# Tuning a minibinder against an Anaerococcus ATPase domain

A lysine stood out at this site, reaching from one of the target's strands to both the binder's backbone and a binder glutamate. Beside it lay a hydrophobic stretch of sheet bordered by charged residues. The target was an ATPase/histidine kinase/DNA gyrase B/HSP90 domain protein from Anaerococcus, possibly just one domain of it.

Target sequence: MEIIRTVIHSDLKELKKFRDGFIDCLRKHYYEEGKIFRLRLILDELTANSYKHGNKKDKDRLIEISIVFDEAYILIKVKDEGSGIKFMKEAEKFSESGRGIDLVKKLSDRVIINKSTIACLIRNS

Starting minibinder, 82 residues: MSEMEKKVYEINRILMKDLAETGKGTAELINEAKRHIMLLAMVAGFPDFDPKEVSRIIDNAKAFAKKNFPKEVVDAVFELLQ

Predicted complex (target, then binder):
């Protein structure tokens, strides 16, 4: 069981650095590129939500990212300092792009949304 | 790391150790155990999470342990999930 934890600022450069490191970690564990792409999409949506909506792009606000994985499952948790749970309960009606939380729900086995935290459980196979 | 998260990782260690030592760990049983552990880890440290969902995840993990593991392992898991 591998564990990756970080606390970063609401800053696009720090978010990119974490995402790139996570992708490299997945490659070292021999994940298929299609799977890596899907996991990147999930992480990007969760962190973009925390950056834009949770933390309002305020660089003084923190994003906590926790990723736990093994051969069977990947758990991604993203916590911010916002109160995003209200609109997440209404998320079935989202923009014309068809992206965001509905994409995360389609790609995940289970999604839990609570106040400032989103957690996603993804099956590896 | 929250106190509950530490307990969840200890439960993982206890269950995986027993499955390895007894030779009972089929791929299916190991994956089922990991699902319960990941769901516990998922809700661990959420102060405002729905108490009914937390209770259901805990109760399901307890029932799984009772069904598949010896008494001493079950007792350790129940102690950690109090």
């Amino acid at each position: 069981m591998e564990i990756i934890r970080t606390v970063i600022h609401s800053d696009l450069k720090e978010l990119k650095k974490f995402r790139d490191g996570f992708i490299d970690c997945l490659r070292k564990h021999y994940y298929e590129e299609g799977k890596i792409f899907r996991l990147r999409l999930i992480l990007d949506e969760l962190t973009a939500n925390s950056y834009k909506h949770g933390n309002k792009k305020d660089k003084d606000r923190l994003i906590e990212i926790s990723i736990v994985f093994d051969e069977a499952y990947i758990l991604i948790k993203v916590k911010d300092e916002g109160s995003g749970i209200k609109f997440m309960k209404e998320a079935e009606k989202f923009s014309e792009s068809g992206r965001g939380i509905d994409l995360v729900k389609k790609l995940s086995d289970r999604v839990i949304i609570n106040k400032s935290t989103i957690a996603c459980l993804i099956r590896n196979s | 790391m929250s106190e509950m998260e530490k307990k969840v990782y200890e439960i993982n260690r206890i269950l995986m150790k027993d499955l390895a030592e007894t030779g009972k760990g089929t791929a299916e049983l190991i994956n089922e155990a990991k699902r319960h552990i990941m769901l516990l880890a998922m809700v661990a440290g959420f102060p405002d999470f729905d108490p009914k969902e937390v209770s259901r995840i805990i109760d399901n993990a307890k029932a799984f342990a009772k069904k598949n593991f010896p008494k001493e392992v079950v007792d350790a898991v129940f102690e950690l999930l109090q």

All structures and binding changes described here were computed predictions, not experimental observations. Each step mutated the best design so far, called the reference.

## 1. Methionine in place of Ala41

Binder Ala41, on helix 2, hydrogen bonded through its backbone to target Lys77. With methionine there, the design was predicted to bind far more tightly and became the reference.

The backbone bond remained. Binder Met38 gained contact with target Met1 and Asp70, and binder Met1 with target Ile3, while binder Asp48 lost its salt bridge to target Lys115. The longer nonpolar side chain probably helped the surrounding residues fit against the sheet.

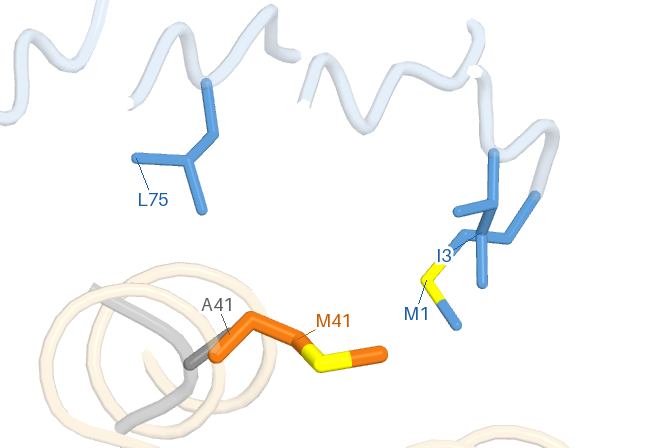
Methionine (new, orange) in place of Ala41 (old, gray), with target Met1, Ile3 and Leu75 in blue. In every panel, a dashed line is a polar contact in that particular model; the description keeps to bonds found in a majority of the models.

## 2. Isoleucine in place of Arg35, glutamine in place of Leu39

On binder helix 2, Arg35 lay against target Tyr73 and Leu39 against target Leu121. The double mutant was a much poorer predicted binder and was dropped.

Ile35 still met the tyrosine, but Gln39 left the leucine and only grazed target Arg110. Binder Glu5 also lost its salt bridge to target Lys77. A polar amide may have been a poor cover for a hydrophobic spot, though the two mutations' effects could not be separated.

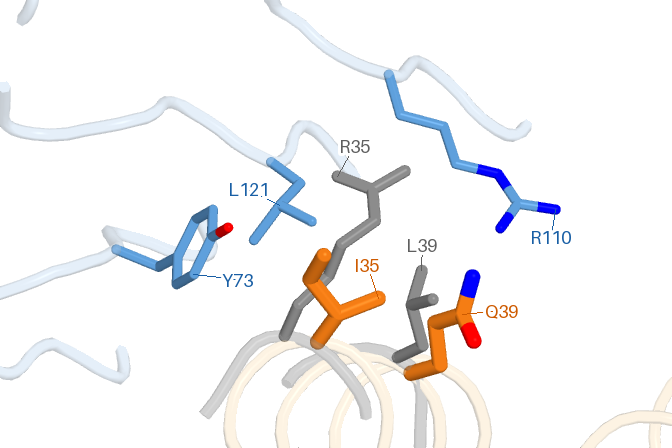
Isoleucine in place of Arg35 and glutamine in place of Leu39, with target Tyr73, Arg110 and Leu121.

## 3. Arginine in place of Met38

Binder Met38, on helix 2, nestled among target Met1, Val68, Phe69, Asp70, Tyr73 and Leu121. The arginine variant was expected to be a far weaker binder, so methionine stayed.

No reliable bound arrangement emerged. The likely difficulty was burying a charged group in a mostly nonpolar patch, which offers little compensation for the water that a charge must shed.

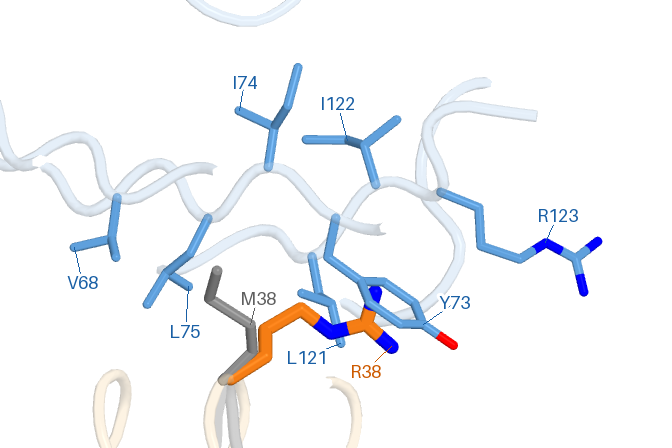
Arginine in place of Met38, laid onto the earlier design's pose, with target residues including Val68, Tyr73, Leu75 and Leu121.

## 4. Arginine in place of Lys34, asparagine in place of Met41

Binder Lys34, on helix 2, formed a salt bridge with target Glu71 and touched target Asp70, Ala72 and Tyr73. Binder Met41 made the backbone bond to target Lys77. Together, the mutations gave a poorer predicted binder, and neither was kept.

Both new residues preserved those contacts, although binder Met1 came away from target Ile3. Losing nonpolar bulk at position 41 was a plausible cause, but this step alone could not clear the arginine.

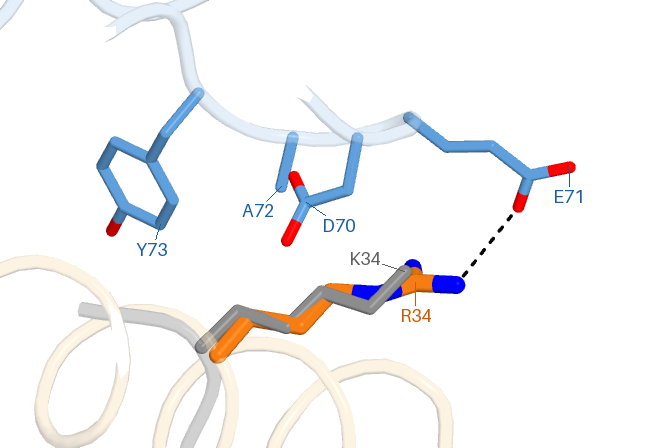
Arginine in place of Lys34, with target Asp70, Glu71, Ala72 and Tyr73.

## 5. Valine in place of Arg35

Binder Arg35, resting on target Tyr73, was now changed alone. The variant was predicted to bind much more weakly, and the reference stood.

Its position on the target was too uncertain for contacts to be read. Arginine can lay its long side chain along an aromatic ring and is comfortable in a helix. Short, beta-branched valine probably served less well on both counts.

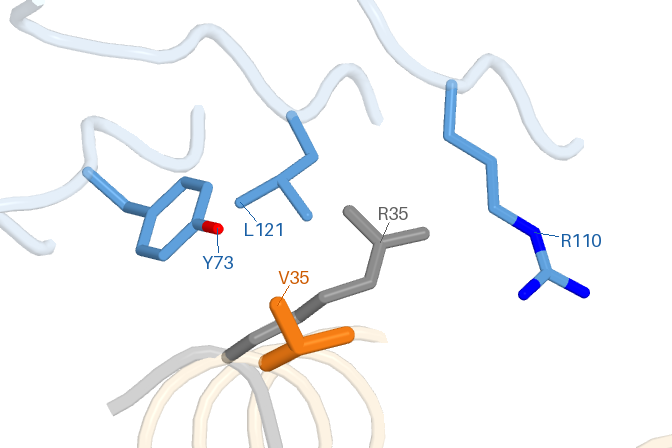
Valine in place of Arg35, with target Tyr73, Arg110 and Leu121.

## 6. Valine in place of Ile37

Binder Ile37, on helix 2, only brushed target Met1. Trimming it to valine produced a better predicted binder, which became the reference.

Val37 made equally faint contact, but binder Met41, one helical turn away, now reached target Leu75. The smaller neighbor may have given that methionine room to settle.

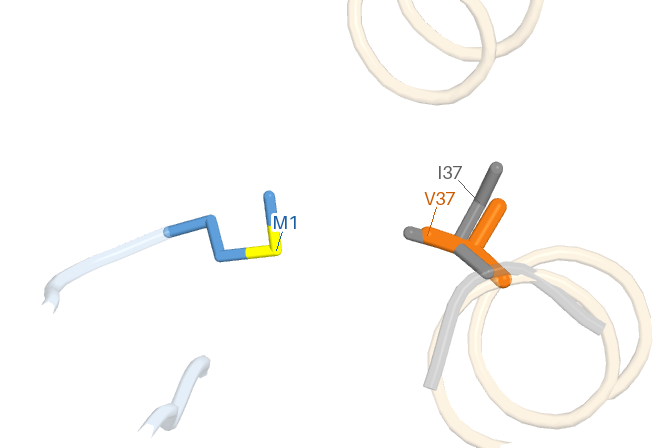
Valine in place of Ile37, with target Met1.

## 7. Proline in place of Glu5

From helix 1, binder Glu5 formed salt bridges with target Arg5 and Lys77. With proline, the design was expected to be a much weaker binder and was set aside.

Pro5 had no lasting contact with the target, and binder Met1 and Met41 lost packing too. Proline removed the complementary charge and, lacking a backbone amide hydrogen, may also have disturbed the helix.

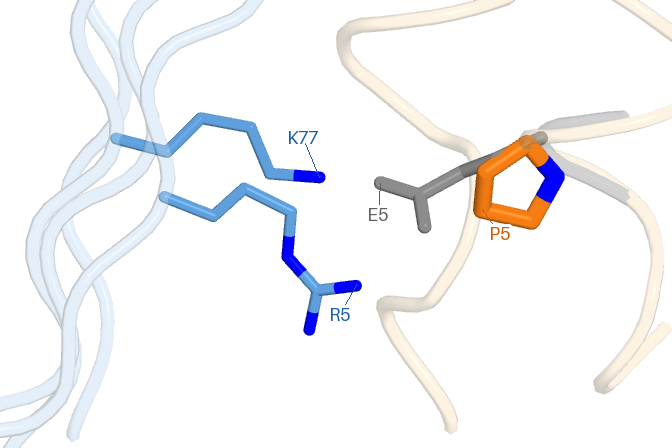
Proline in place of Glu5, with target Arg5 and Lys77.

## 8. Phenylalanine in place of Met42

Binder Met42, on helix 2, sat against target Leu75, Arg110, Ile112, Ala119, Cys120 and Leu121. Phenylalanine made for a far poorer predicted binder and was not retained.

The ring kept those partners except the cysteine. Further along the helix, binder Lys34 lost target Ala72, and binder Arg35 lost a salt bridge to target Asp109. A rigid ring probably could not follow the surface as flexible methionine did, and may have nudged the helix.

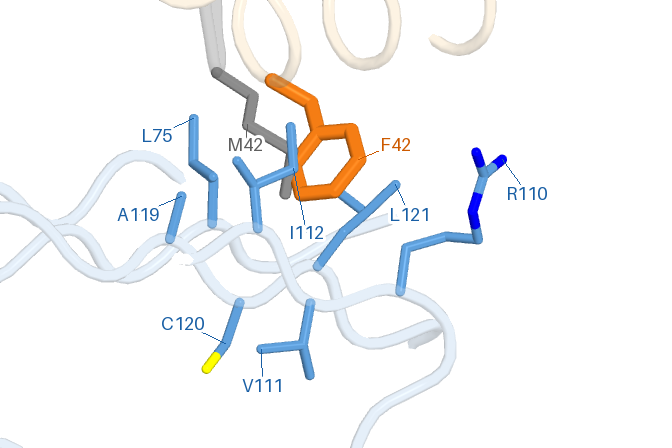
Phenylalanine in place of Met42, with target residues including Leu75, Ile112, Ala119, Cys120 and Leu121.

## 9. Phenylalanine in place of Tyr9, alanine in place of Phe49

Binder Tyr9, on helix 1, covered target Met1 and Ile3, while Phe49, in a binder loop, touched target Ile112 and Asn114. This variant was predicted to bind more tightly, and both mutations entered the reference.

Phe9 kept the same partners, whereas Ala49 scarcely reached target Asn114. Binder Val37 gained packing with target Met1, binder Met42 with target Val111, and binder Asp48 regained its salt bridge to target Lys115. Either shedding a hydroxyl beside nonpolar residues or reducing loop bulk could have improved the fit.

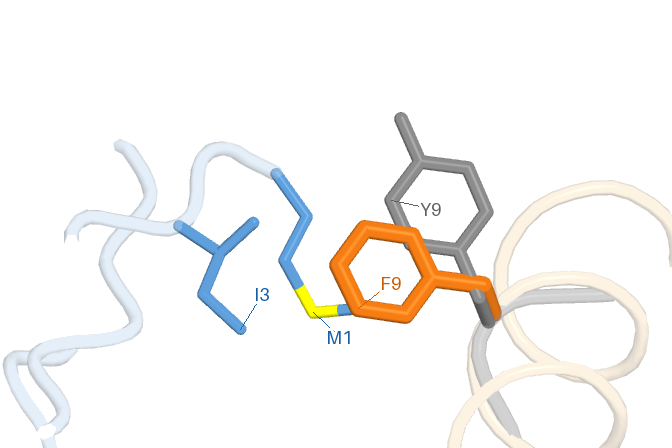
Phenylalanine in place of Tyr9, with target Met1 and Ile3.

## 10. Lysine in place of Ser55

Binder Ser55, on helix 3, had no persistent target partner. Predicted binding was essentially unchanged with lysine, and the reference kept serine.

Lys55 found no partner either, presumably because it lay outside the interface. The salt bridge from binder Asp48 to target Lys115 disappeared at no evident cost.

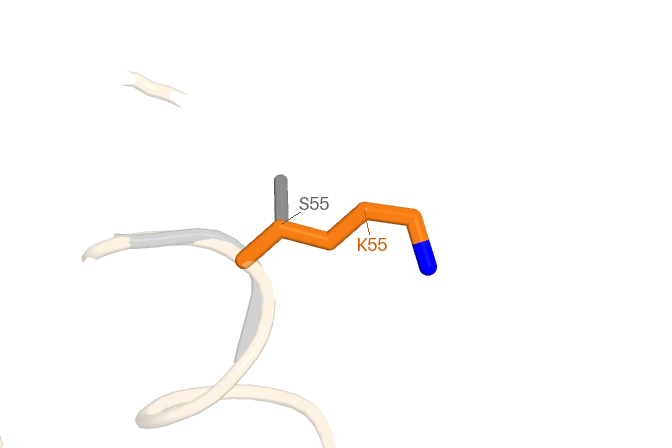
Lysine in place of Ser55, with no target residue close enough to be drawn.

## 11. Aspartate in place of Phe46

Phe46, in the binder loop after helix 2, leaned on target Thr117 and Ala119. The aspartate variant was expected to be a stronger binder and took over as the reference.

Asp46 exchanged that packing for a hydrogen bond to target Asn114, while binder Asp48 lost its salt bridge. This polar edge of the site, near target Lys77 and Lys115, may have suited a small acidic group better than an aromatic ring.

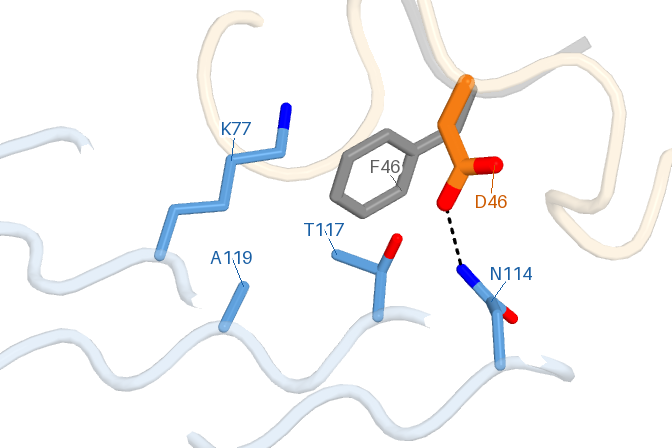
Aspartate in place of Phe46, with target Lys77, Asn114, Thr117 and Ala119.

## 12. Asparagine in place of Met41

Binder Met41, still bonded through its backbone to target Lys77, was this time mutated alone. The result was a far poorer predicted binder, so methionine remained.

Asn41 kept the bond and touched target Leu75, but binder Val37 and Met38 both lost target Met1, and binder Met1 lost target Ile3. Methionine seemed to support nearby hydrophobic packing in a way the shorter, polar amide could not. That could also account for step 4.

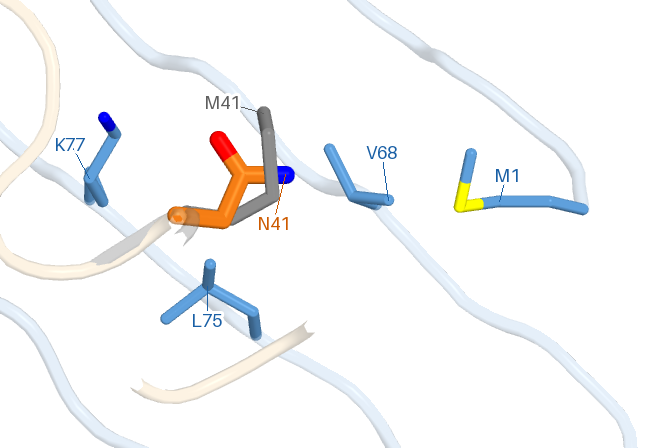
Asparagine in place of Met41, with target Met1, Val68, Leu75 and Lys77.

## 13. Isoleucine in place of Phe9

Binder Phe9 lay over target Met1 and Ile3. With isoleucine, the design was predicted to bind about as tightly as before, and the reference did not change.

Ile9 contacted the same residues, although binder Met1 and Val37 lost their packing. Nonpolar bulk apparently sufficed here, with or without a ring.

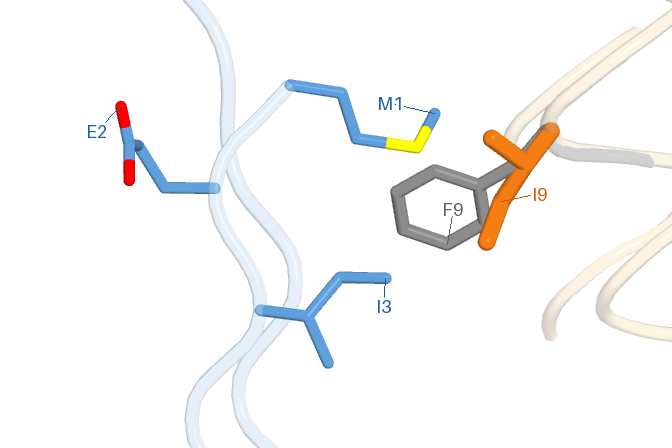
Isoleucine in place of Phe9, with target Met1, Glu2 and Ile3.

## 14. Lysine in place of Arg35, phenylalanine in place of Asp46

Binder Arg35 touched target Tyr73, close to the like charge of target Arg110, and binder Asp46 hydrogen bonded to target Asn114. The combination was expected to be a weaker binder and was discarded.

Lys35 stayed on the tyrosine. Phe46 spread over target Lys77, Ile112, Asn114, Thr117 and Ala119 without the hydrogen bond, and binder Met42 lost a backbone bond to target Lys77. Undoing step 11 could explain the outcome despite the broader contact, leaving the effect of Lys35 unclear.

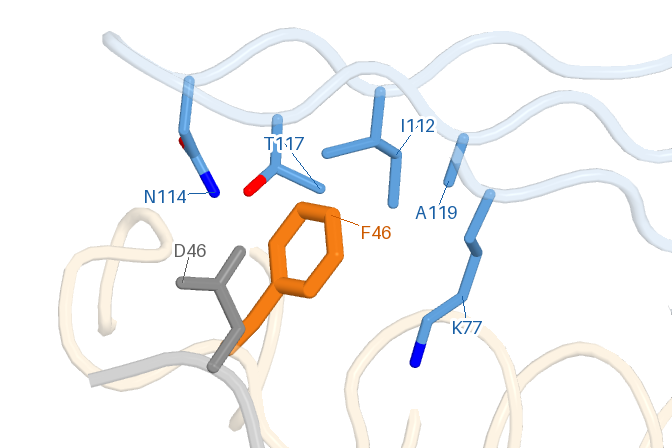
Phenylalanine in place of Asp46, with target Lys77, Ile112, Asn114, Thr117 and Ala119.

## 15. Tryptophan in place of Asn12

Binder Asn12, on helix 1, rested against target Met1. The tryptophan variant was predicted to bind far more weakly and went no further.

Trp12 kept that contact. Binder Met38 lost target Asp70 and binder Met42 lost target Val111, while binder Met41 gained target Leu75. The bulky ring may have crowded the interface, but these modest shifts did not explain so large an effect.

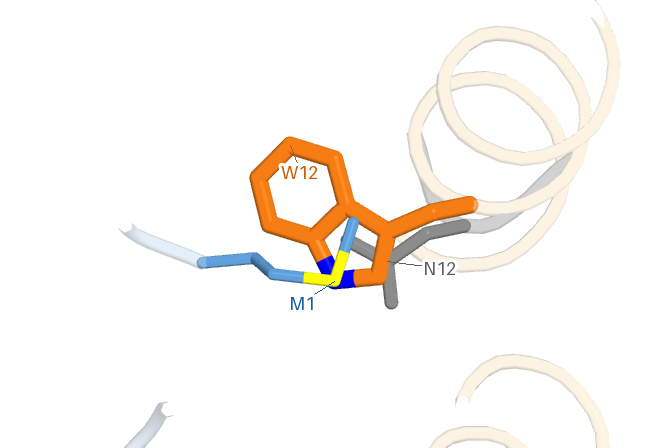
Tryptophan in place of Asn12, with target Met1.

## 16. Glutamine in place of Asn31

Binder Asn31, on helix 2, just skimmed target Ala72 and Tyr73. Glutamine gave neither a better nor a poorer predicted binder and was not carried forward.

The longer side chain reached target Tyr73 and hydrogen bonded to target Arg123. Meanwhile, binder Met38 lost target Asp70, and binder Met42 lost its backbone bond to target Lys77. The gains and losses may have canceled.

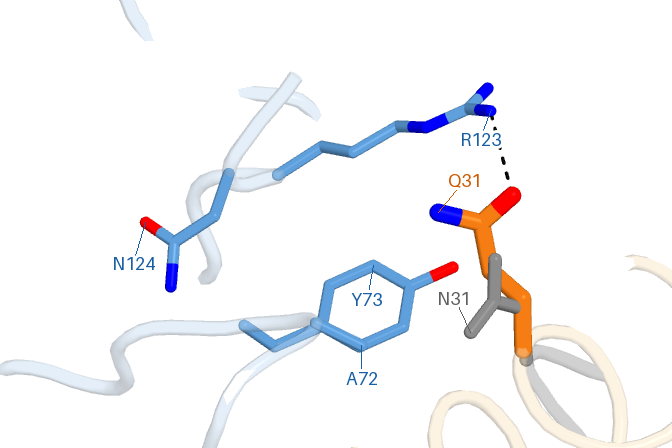
Glutamine in place of Asn31, with target Ala72, Tyr73, Arg123 and Asn124.

## 17. Glycine in place of Met41, glutamate in place of Arg56

Binder Met41 offered its backbone to target Lys77, whereas binder Arg56, on helix 3, made no consistent target contact. Changing both gave a much poorer predicted binder, and the reference held.

Gly41 kept the backbone bond and Glu56 stayed unengaged. Binder Met1 and Val37 lost their packing, although binder Phe9 gained target Val68. Glycine, which lacks a side chain and tends to destabilize helices, was the likelier cause given steps 1 and 12, but the charge reversal was not tested alone.

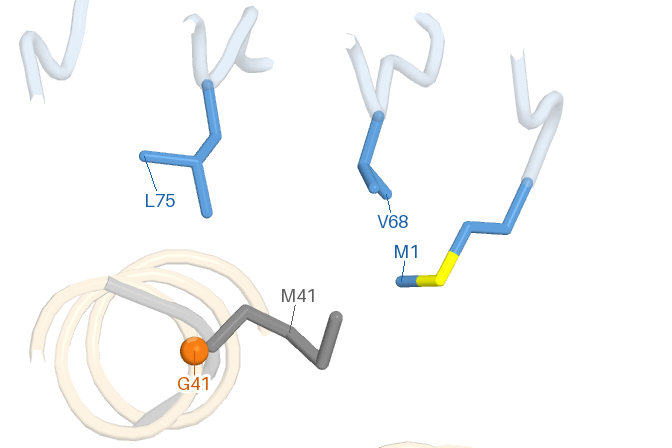
Glycine in place of Met41, with target Met1, Val68 and Leu75.

## 18. Aspartate in place of Met42

Binder Met42 fitted among target Leu75, Arg110, Val111, Ile112, Ala119, Cys120 and Leu121, with its backbone bonded to target Lys77. The aspartate variant was expected to be a far weaker binder and was not kept.

It could not be placed on the target with confidence. A short, charged side chain would probably leave this hydrophobic patch unfilled and be costly to bury.

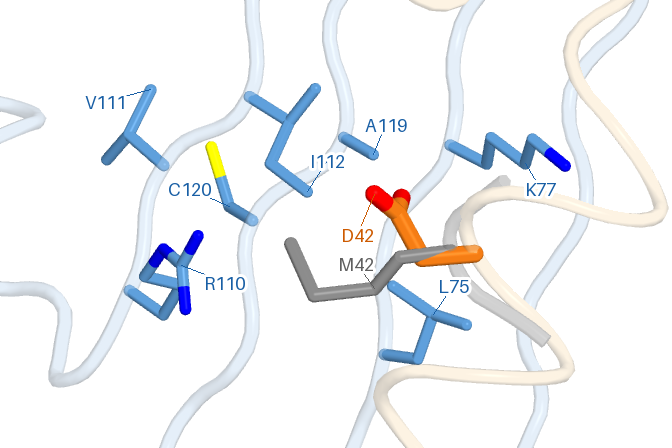
Aspartate in place of Met42, laid onto the earlier design's pose, with target residues including Leu75, Lys77, Arg110 and Ile112.

## The best design and what the predictions favored

The best design came from step 11 and was predicted to bind far more tightly than the start. It carried Phe9, Val37, Met41, Asp46 and Ala49.

Final sequence: MSEMEKKVFEINRILMKDLAETGKGTAELINEAKRHVMLLMMVAGDPDADPKEVSRIIDNAKAFAKKNFPKEVVDAVFELLQ

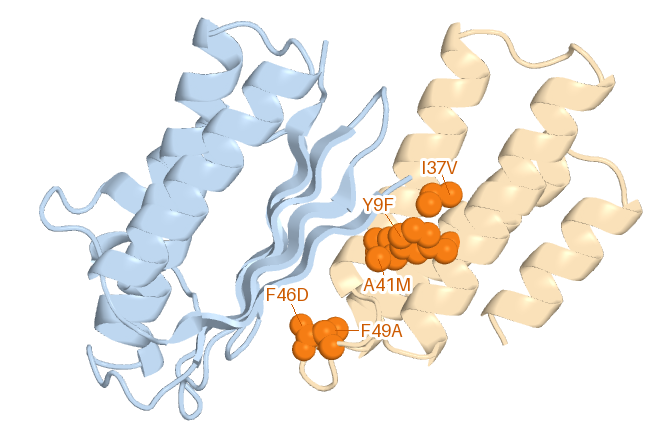
The whole final complex, with the target pale blue, the binder pale orange and side chains that differ from the start as orange spheres.

The predictions favored a binder whose helix 2 laid flexible, nonpolar side chains on the target's sheet. Binder Met38 covered the patch around target Val68 and Tyr73, binder Met42 covered that around target Leu75 and Ile112, and binder Met41 appeared to support the packing between them. Beside these, valine was preferred to isoleucine at binder position 37.

Around that core, the favored binder had a long Arg35 against target Tyr73, an acidic Glu5 near target Arg5, and a small Asp46 bonding to target Asn114. Phenylalanine and isoleucine served about equally at binder position 9, while Ala49 was only assessed together with a change there.

The changes to avoid in the binder were arginine at 38, aspartate or a rigid ring at 42, small or polar residues at 41, valine at 35, proline at 5 and tryptophan at 12. Extra contacts at the rim did not by themselves improve predicted binding, and the favored designs kept the methionine core closely fitted to the sheet.